Designing a minibinder against a ComF family protein

This site on a ComF family protein from Actinomycetes poses a problem of mixed chemistry. Its oily side chains, which gain from being covered, lie among charged ones, which need either water or a suitable partner. A binder has to accommodate both on one largely helical surface.

Target sequence: MWNASIALKSGELEQMIWRVKKGRWAWGTVFSRVILGFLYDNMEEIDGVDAIIPMPALLPAGADPRTDHARFAIEQAMEQDERGLPFVVDPPLLIKTRATDKMRNTSSAADRRAVSDQLFESLVVPDAERVRGREIMVYDDVFTSGSTLNAVARRLKAAGAAAVYGLTLARQTWR

Starting binder, 66 residues: PPEYITEEEFISLMQLMGGRFLEEELKRVVERIKKEKGREVSSDDFLEFVFSDEFEELYERARRRR

Folding the sequences together gives this model.
Amino acid sequence: MWNASIALKSGELEQMIWRVKKGRWAWGTVFSRVILGFLYDNMEEIDGVDAIIPMPALLPAGADPRTDHARFAIEQAMEQDERGLPFVVDPPLLIKTRATDKMRNTSSAADRRAVSDQLFESLVVPDAERVRGREIMVYDDVFTSGSTLNAVARRLKAAGAAAVYGLTLARQTWR
Amino acid sequence: PPEYITEEEFISLMQLMGGRFLEEELKRVVERIKKEKGREVSSDDFLEFVFSDEFEELYERARRRR
Repeated sequence: MWNASIALKSGELEQMIWRVKKGRWAWGTVFSRVILGFLYDNMEEIDGVDAIIPMPALLPAGADPRTDHARFAIEQAMEQDERGLPFVVDPPLLIKTRATDKMRNTSSAADRRAVSDQLFESLVVPDAERVRGREIMVYDDVFTSGSTLNAVARRLKAAGAAAVYGLTLARQTWR
Repeated sequence: PPEYITEEEFISLMQLMGGRFLEEELKRVVERIKKEKGREVSSDDFLEFVFSDEFEELYERARRRR
């Protein structure tokens, strides 16, 4: 399974992204260019990908929709894309139906597994025909570990996906 | 207080946007912002730069170098 963190090469970049993104949906435009730059540099690696989707989120009632940062960044990337990358946002391939504990707040492998299982239970594939036999890349701003992607991959594969790949701007370092 | 970013962070983030930016051009941008603001470069200053005409010109040159 191919997983990538765009900023993983430099821990300073990961920490900077964490510092600047809080509450600042306008950064979605900057991150969309980062996503496209990375994907354009790796076209051979993603040649088999059938869909690139944002990690689903469940926003609080009344929240600005642009604070769904993964969705907003992918929407901006779709708008700016010049190479026909297979972004899919609406209708969604995968939705989150209830709140879950945040993976970034966990402190142990057992805690991460519990949150991963909670996430898996919160996810729904509305139309299995749109995922069956397909290779799907999931973008999120931050994965804390492989546990988040594992829950998403388990849900998509249960619906018939052939493969699931992860793409992230940064990963939370373990402490 | 503003969230400041270093010159190295500024340059690294620019390079991630998929162009072959010349480092000396990016250093000149950082120094100009510092002079105009009278302080270190903030994350808001970076965001403002990315939406500027100067960015668009620099980005187009960087993309053509690929």

All structures here are models, and every effect on binding is calculated, not measured at the bench. Each mutant carries one mutation in the binder and is compared with the working design, the best one found up to that point.

1. What does S12A do in helix 1, where the binder's serine rests against target L13? Prediction: the mutation is harmless, with no real change in rank. Alanine keeps that contact, and binder L13 picks up target V30. The serine hydroxyl seems to contribute little.

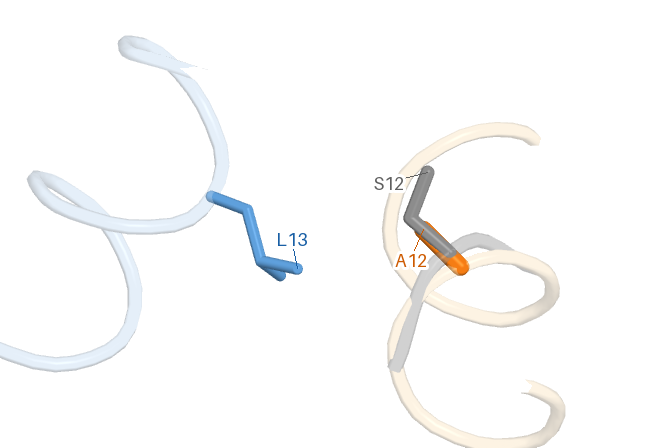
Binder mutation S12A beside target L13, with the old side chain gray, the new one orange and target residues blue. In every panel, a dashed line is a polar contact in that particular model; the text counts only contacts that most of the models share.

2. How does E8R fare, reversing the charge of a helix 1 residue that has no lasting contact with the target? Prediction: it ranks about level with the working design. The arginine only grazes target E12, while binder L13 and L16 gain contact with target L13. Position 8 is probably too peripheral to matter much.

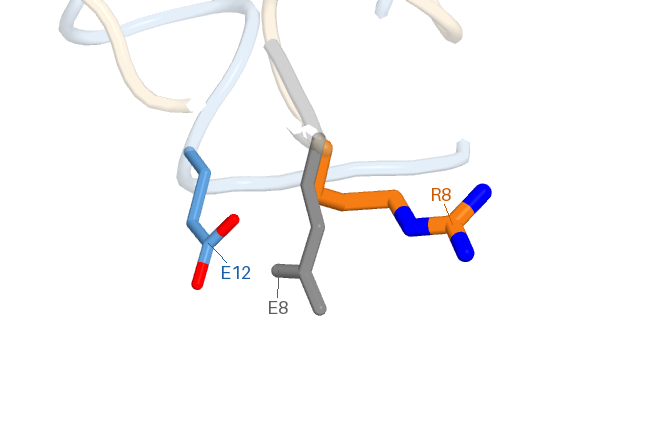
Binder mutation E8R with target E12.

3. What about E8K, which puts lysine in place of the same unengaged glutamate? Prediction: the ranking again stays put. Lysine forms a salt bridge with target E12, and binder L13 reaches target V30. An ion pair at the edge of an interface may earn little, because water already solvates both charges well.

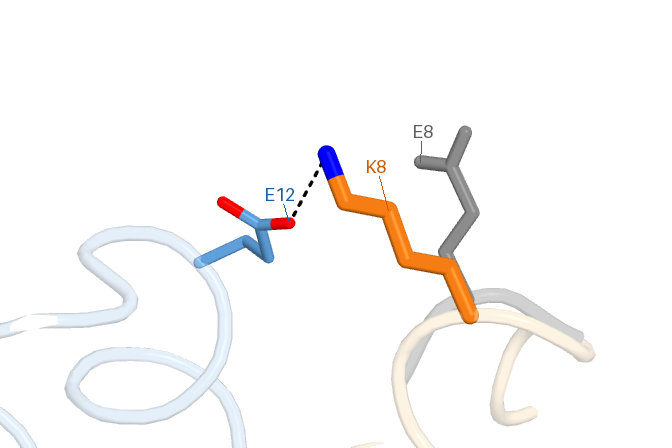
Binder mutation E8K with target E12.

4. In helix 4, binder E56 forms a salt bridge with target R33. What follows from E56R? Prediction: the mutant ranks worse. It has no reliably modelled binding position, so its contacts cannot be read. The likely cause is that an attraction to R33 gives way to repulsion between positive charges.

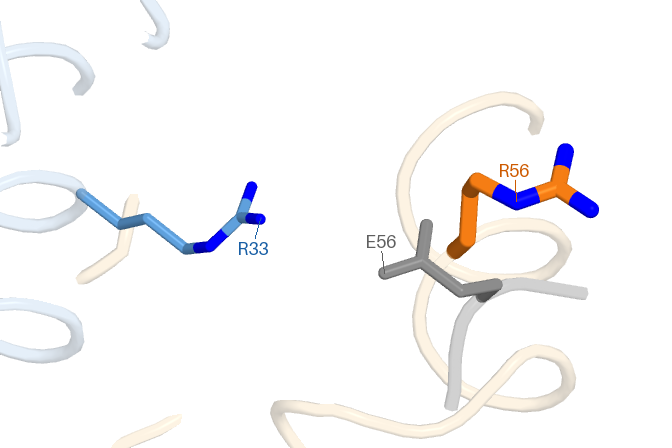
Binder mutation E56R with target R33.

5. How does S12N compare with the serine that lies against target L13? Prediction: there is no appreciable difference. Asparagine makes no consistent contact with the target. Taken with the alanine mutant, this suggests that the design depends little on position 12.

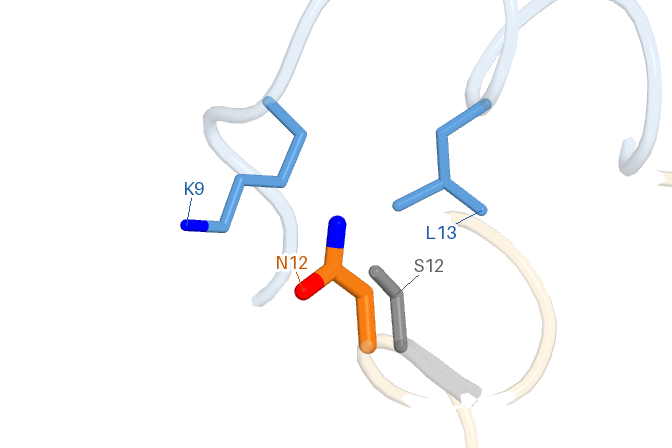
Binder mutation S12N with target K9 and L13.

6. Binder E9, in helix 1, lies against target M16 and pairs with target R19. What is the effect of E9V? Prediction: the mutation is harmless but brings no gain. Valine touches target E12 instead, and binder S43 loses target V20. The salt bridge appears dispensable, perhaps because binder E3 also pairs with R19.

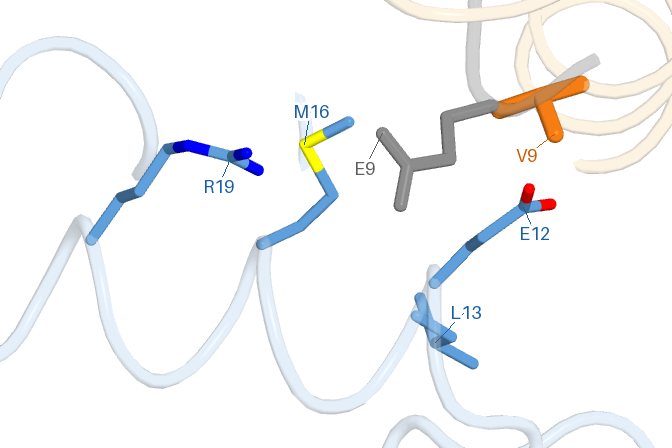
Binder mutation E9V with target E12, L13, M16 and R19.

7. What happens with F51Q, which replaces a helix 3 ring that leans on target T29? Prediction: the mutant ranks better and becomes the working design. Glutamine only brushes T29, and binder V50 loses its contact with target V30. These losses do not explain the gain, though a polar side chain may suit the neighbourhood of a threonine better than a phenyl ring does.

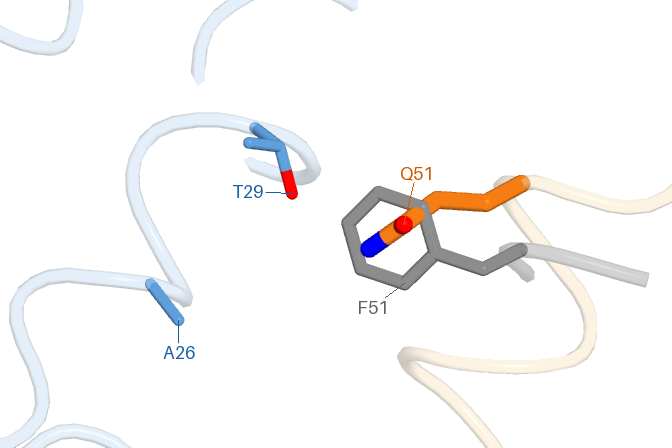
Binder mutation F51Q with target A26 and T29.

8. In the working design, S43 of helix 3 nestles against target V20 and W27. Where does S43E rank? Prediction: it ranks worse. The glutamate forms salt bridges with target R19 and R24 and a hydrogen bond to W27. However, binder E3 no longer lies against R19, binder Y4 loses its backbone hydrogen bond to R19, and binder E9 leaves target M16. The longer side chain seems to win its contacts at the expense of more useful ones.

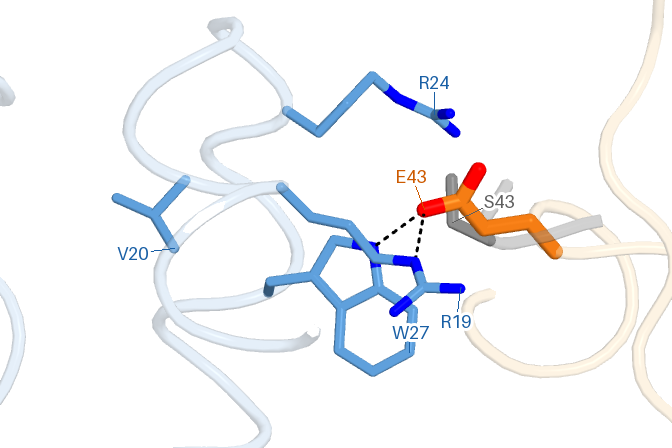
Binder mutation S43E with target R19, V20, R24 and W27.

9. Binder F49, also in helix 3, has no regular partner on the target. What does F49Y change? Prediction: the rank is essentially the same. Tyrosine finds no partner either, and binder S12 slips away from target L13. The added hydroxyl is presumably too far from the target to count.

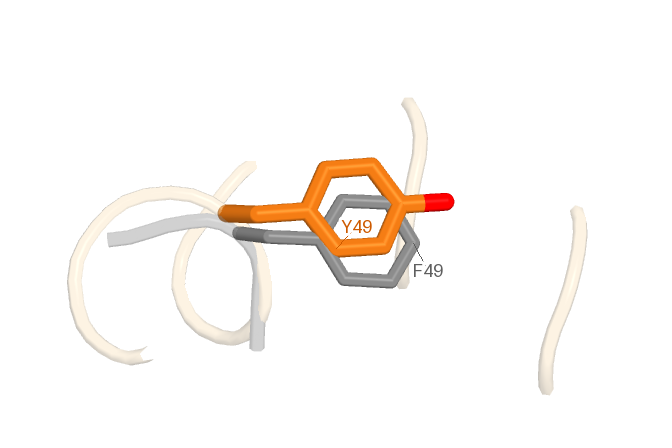
Binder mutation F49Y, with no target residue near enough to draw.

10. How does the design respond to M17R, at a helix 1 methionine that lies against target R33? Prediction: the mutation is very harmful, and the model can no longer place the binder with confidence. Methionine can likely cover the hydrocarbon stem of R33 at no electrostatic cost, whereas arginine brings a like charge next to it.

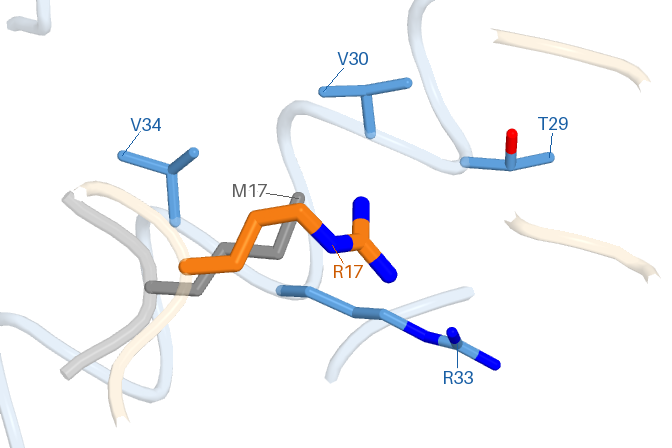
Binder mutation M17R with target T29, V30, R33 and V34.

11. Binder L13, in helix 1, sits among target M16, I17 and W27. What comes of L13N? Prediction: the mutant ranks far worse. No trustworthy arrangement of the complex emerges. A shorter, polar amide probably fills this oily patch poorly and gives up water without finding hydrogen bond partners in return.

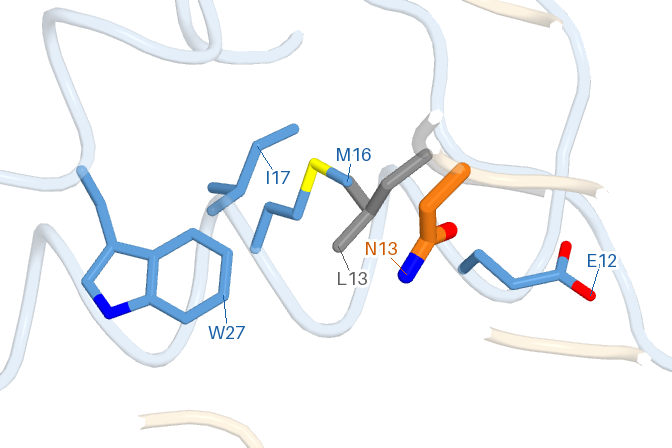
Binder mutation L13N with target E12, M16, I17 and W27.

12. What does E9Y do in place of the glutamate that contacts target M16 and R19? Prediction: it is harmful. Tyrosine lies against target E12 and M16, and binder M17 gains target V34, but binder Y4 loses its hydrogen bond to target R19 and binder L13 loses target W27. Valine gives up the same salt bridge harmlessly, so the likelier problem is a bulky ring unsettling nearby contacts.

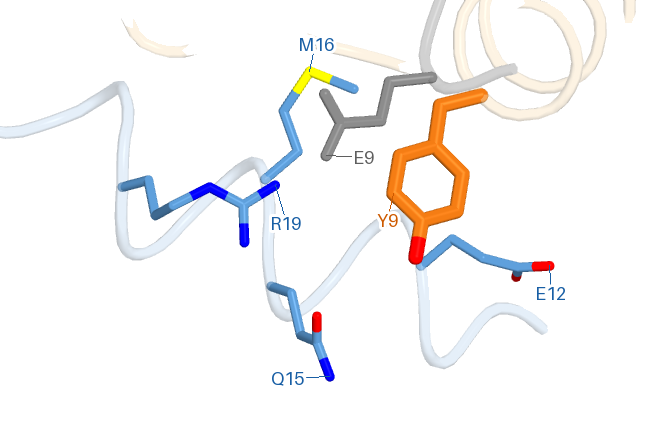
Binder mutation E9Y with target E12, Q15, M16 and R19.

13. Binder I5, in the N-terminal loop, only skims target M16 and V20. How does I5V fare? Prediction: it neither helps nor hurts. The shorter valine has no persistent target contact, and binder E60 comes near the similarly charged target E82. The isoleucine's light contacts seem to be worth little.

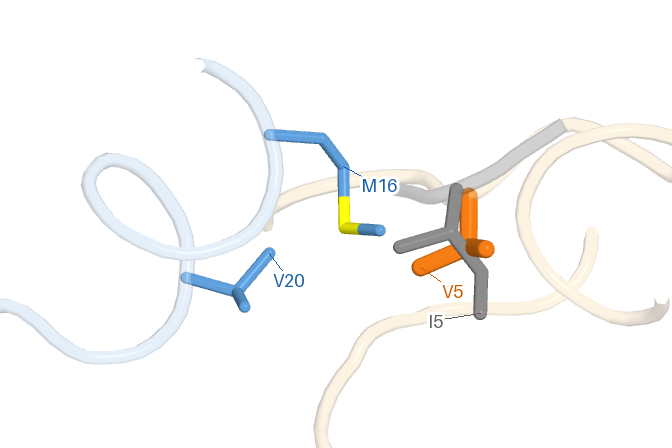
Binder mutation I5V with target M16 and V20.

14. In the same loop, binder Y4 makes a backbone hydrogen bond to target R19. What is the result of Y4M? Prediction: the mutant ranks alongside the working design. Methionine keeps the bond, and binder E60 again approaches target E82. Because the bond uses the main chain, the side chain can apparently vary.

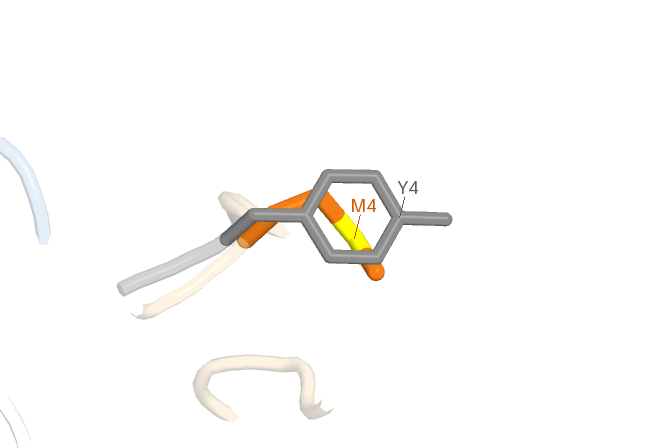
Binder mutation Y4M, with no target residue drawn.

15. Binder F46, in helix 3, presses against target W27 and V30. What happens with F46W? Prediction: the mutant ranks much worse, and its placement on the target is uncertain. Both residues are aromatic, so the likely issue is shape: a space that fits phenylalanine may not admit tryptophan's double ring.

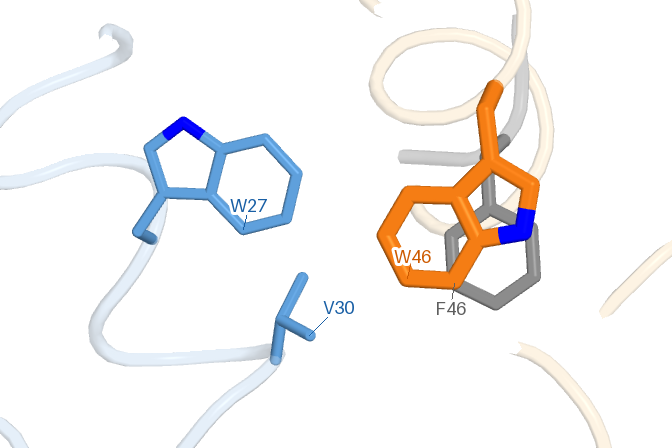
Binder mutation F46W with target W27 and V30.

16. At the binder's C-terminus, R66 has no stable contact with the target. What does R66K do? Prediction: it is helpful, and joins F51Q in the working design. Lysine forms a salt bridge with target D41, although binder E60 moves near the like charge of target E82. The new ion pair plausibly secures the end of the chain, but the contacts do not show why arginine fails to make it.

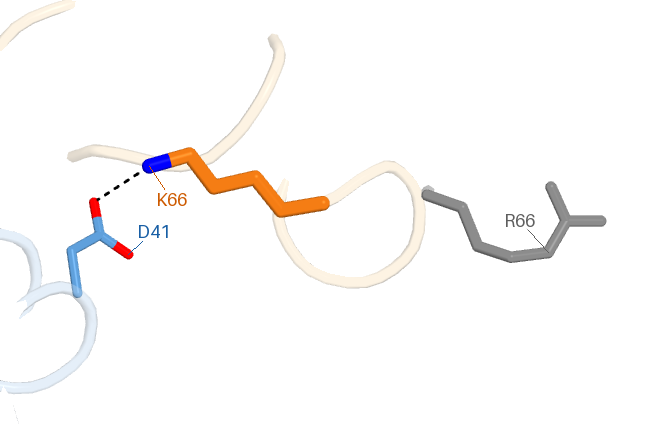
Binder mutation R66K with target D41.

17. Binder L47, in helix 3, fits against target A26 and W27. How does L47F rank? Prediction: it ranks far worse. Phenylalanine keeps those contacts and adds target V30, so the contacts alone do not account for the drop. The larger, rigid ring may crowd a space that leucine already fills.

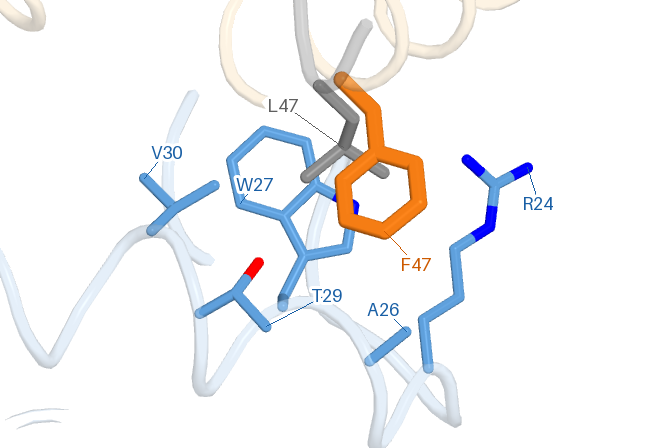
Binder mutation L47F with target R24, A26, W27, T29 and V30.

18. Binder R63, in helix 4, starts out paired with target E82, but in the working design it sits near the positive charge of target R83. What does R63W bring? Prediction: it is very helpful and is carried forward. Tryptophan lies against target G37 and Y40, and binder E60 is no longer close to target E82. Glycine has no side chain, so it likely leaves room for a broad ring to settle on the helix beside Y40. Relief of charge repulsion may also contribute.

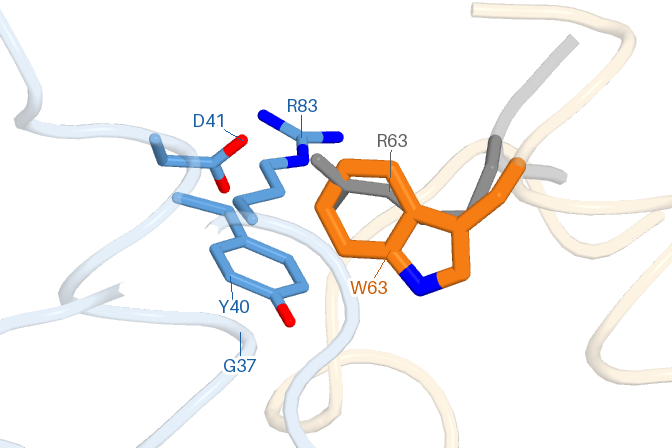
Binder mutation R63W with target G37, Y40, D41 and R83.

The best design overall combines F51Q, R66K and R63W. It is predicted to rank far better than the starting binder, and its interface is modelled with confidence.

Final sequence: PPEYITEEEFISLMQLMGGRFLEEELKRVVERIKKEKGREVSSDDFLEFVQSDEFEELYERAWRRK

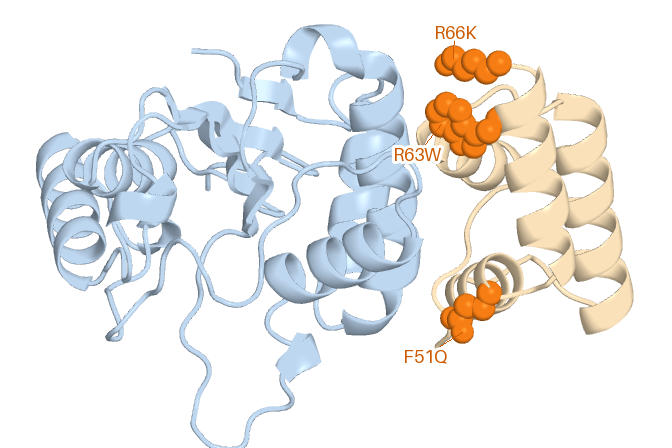
The final complex, with the target pale blue, the binder pale orange and the side chains that differ from the start as orange spheres.

For this target, the predictions favor a closely fitted hydrophobic centre: binder L13 against target M16 and W27, binder F46 against W27 and V30, and binder L47 against A26 and W27. Avoid a polar residue at 13 and larger side chains at 46 and 47. Around target R33, they favor uncharged M17 and acidic E56, and disfavor arginine at either position.

Toward the binder's C-terminus, the predictions favor a large aromatic residue at 63 over target G37 and Y40, and lysine at 66 beside target D41. Polar glutamine is preferred to phenylalanine at 51. Near target R19, they favor keeping the backbone hydrogen bond from binder position 4, with a small serine at 43 and no bulky ring at 9. Binder positions 4, 5, 8, 12 and 49 tolerate the side chains tried. An extra salt bridge or hydrophobic contact is no guarantee of better predicted binding, especially if it displaces contacts already in place.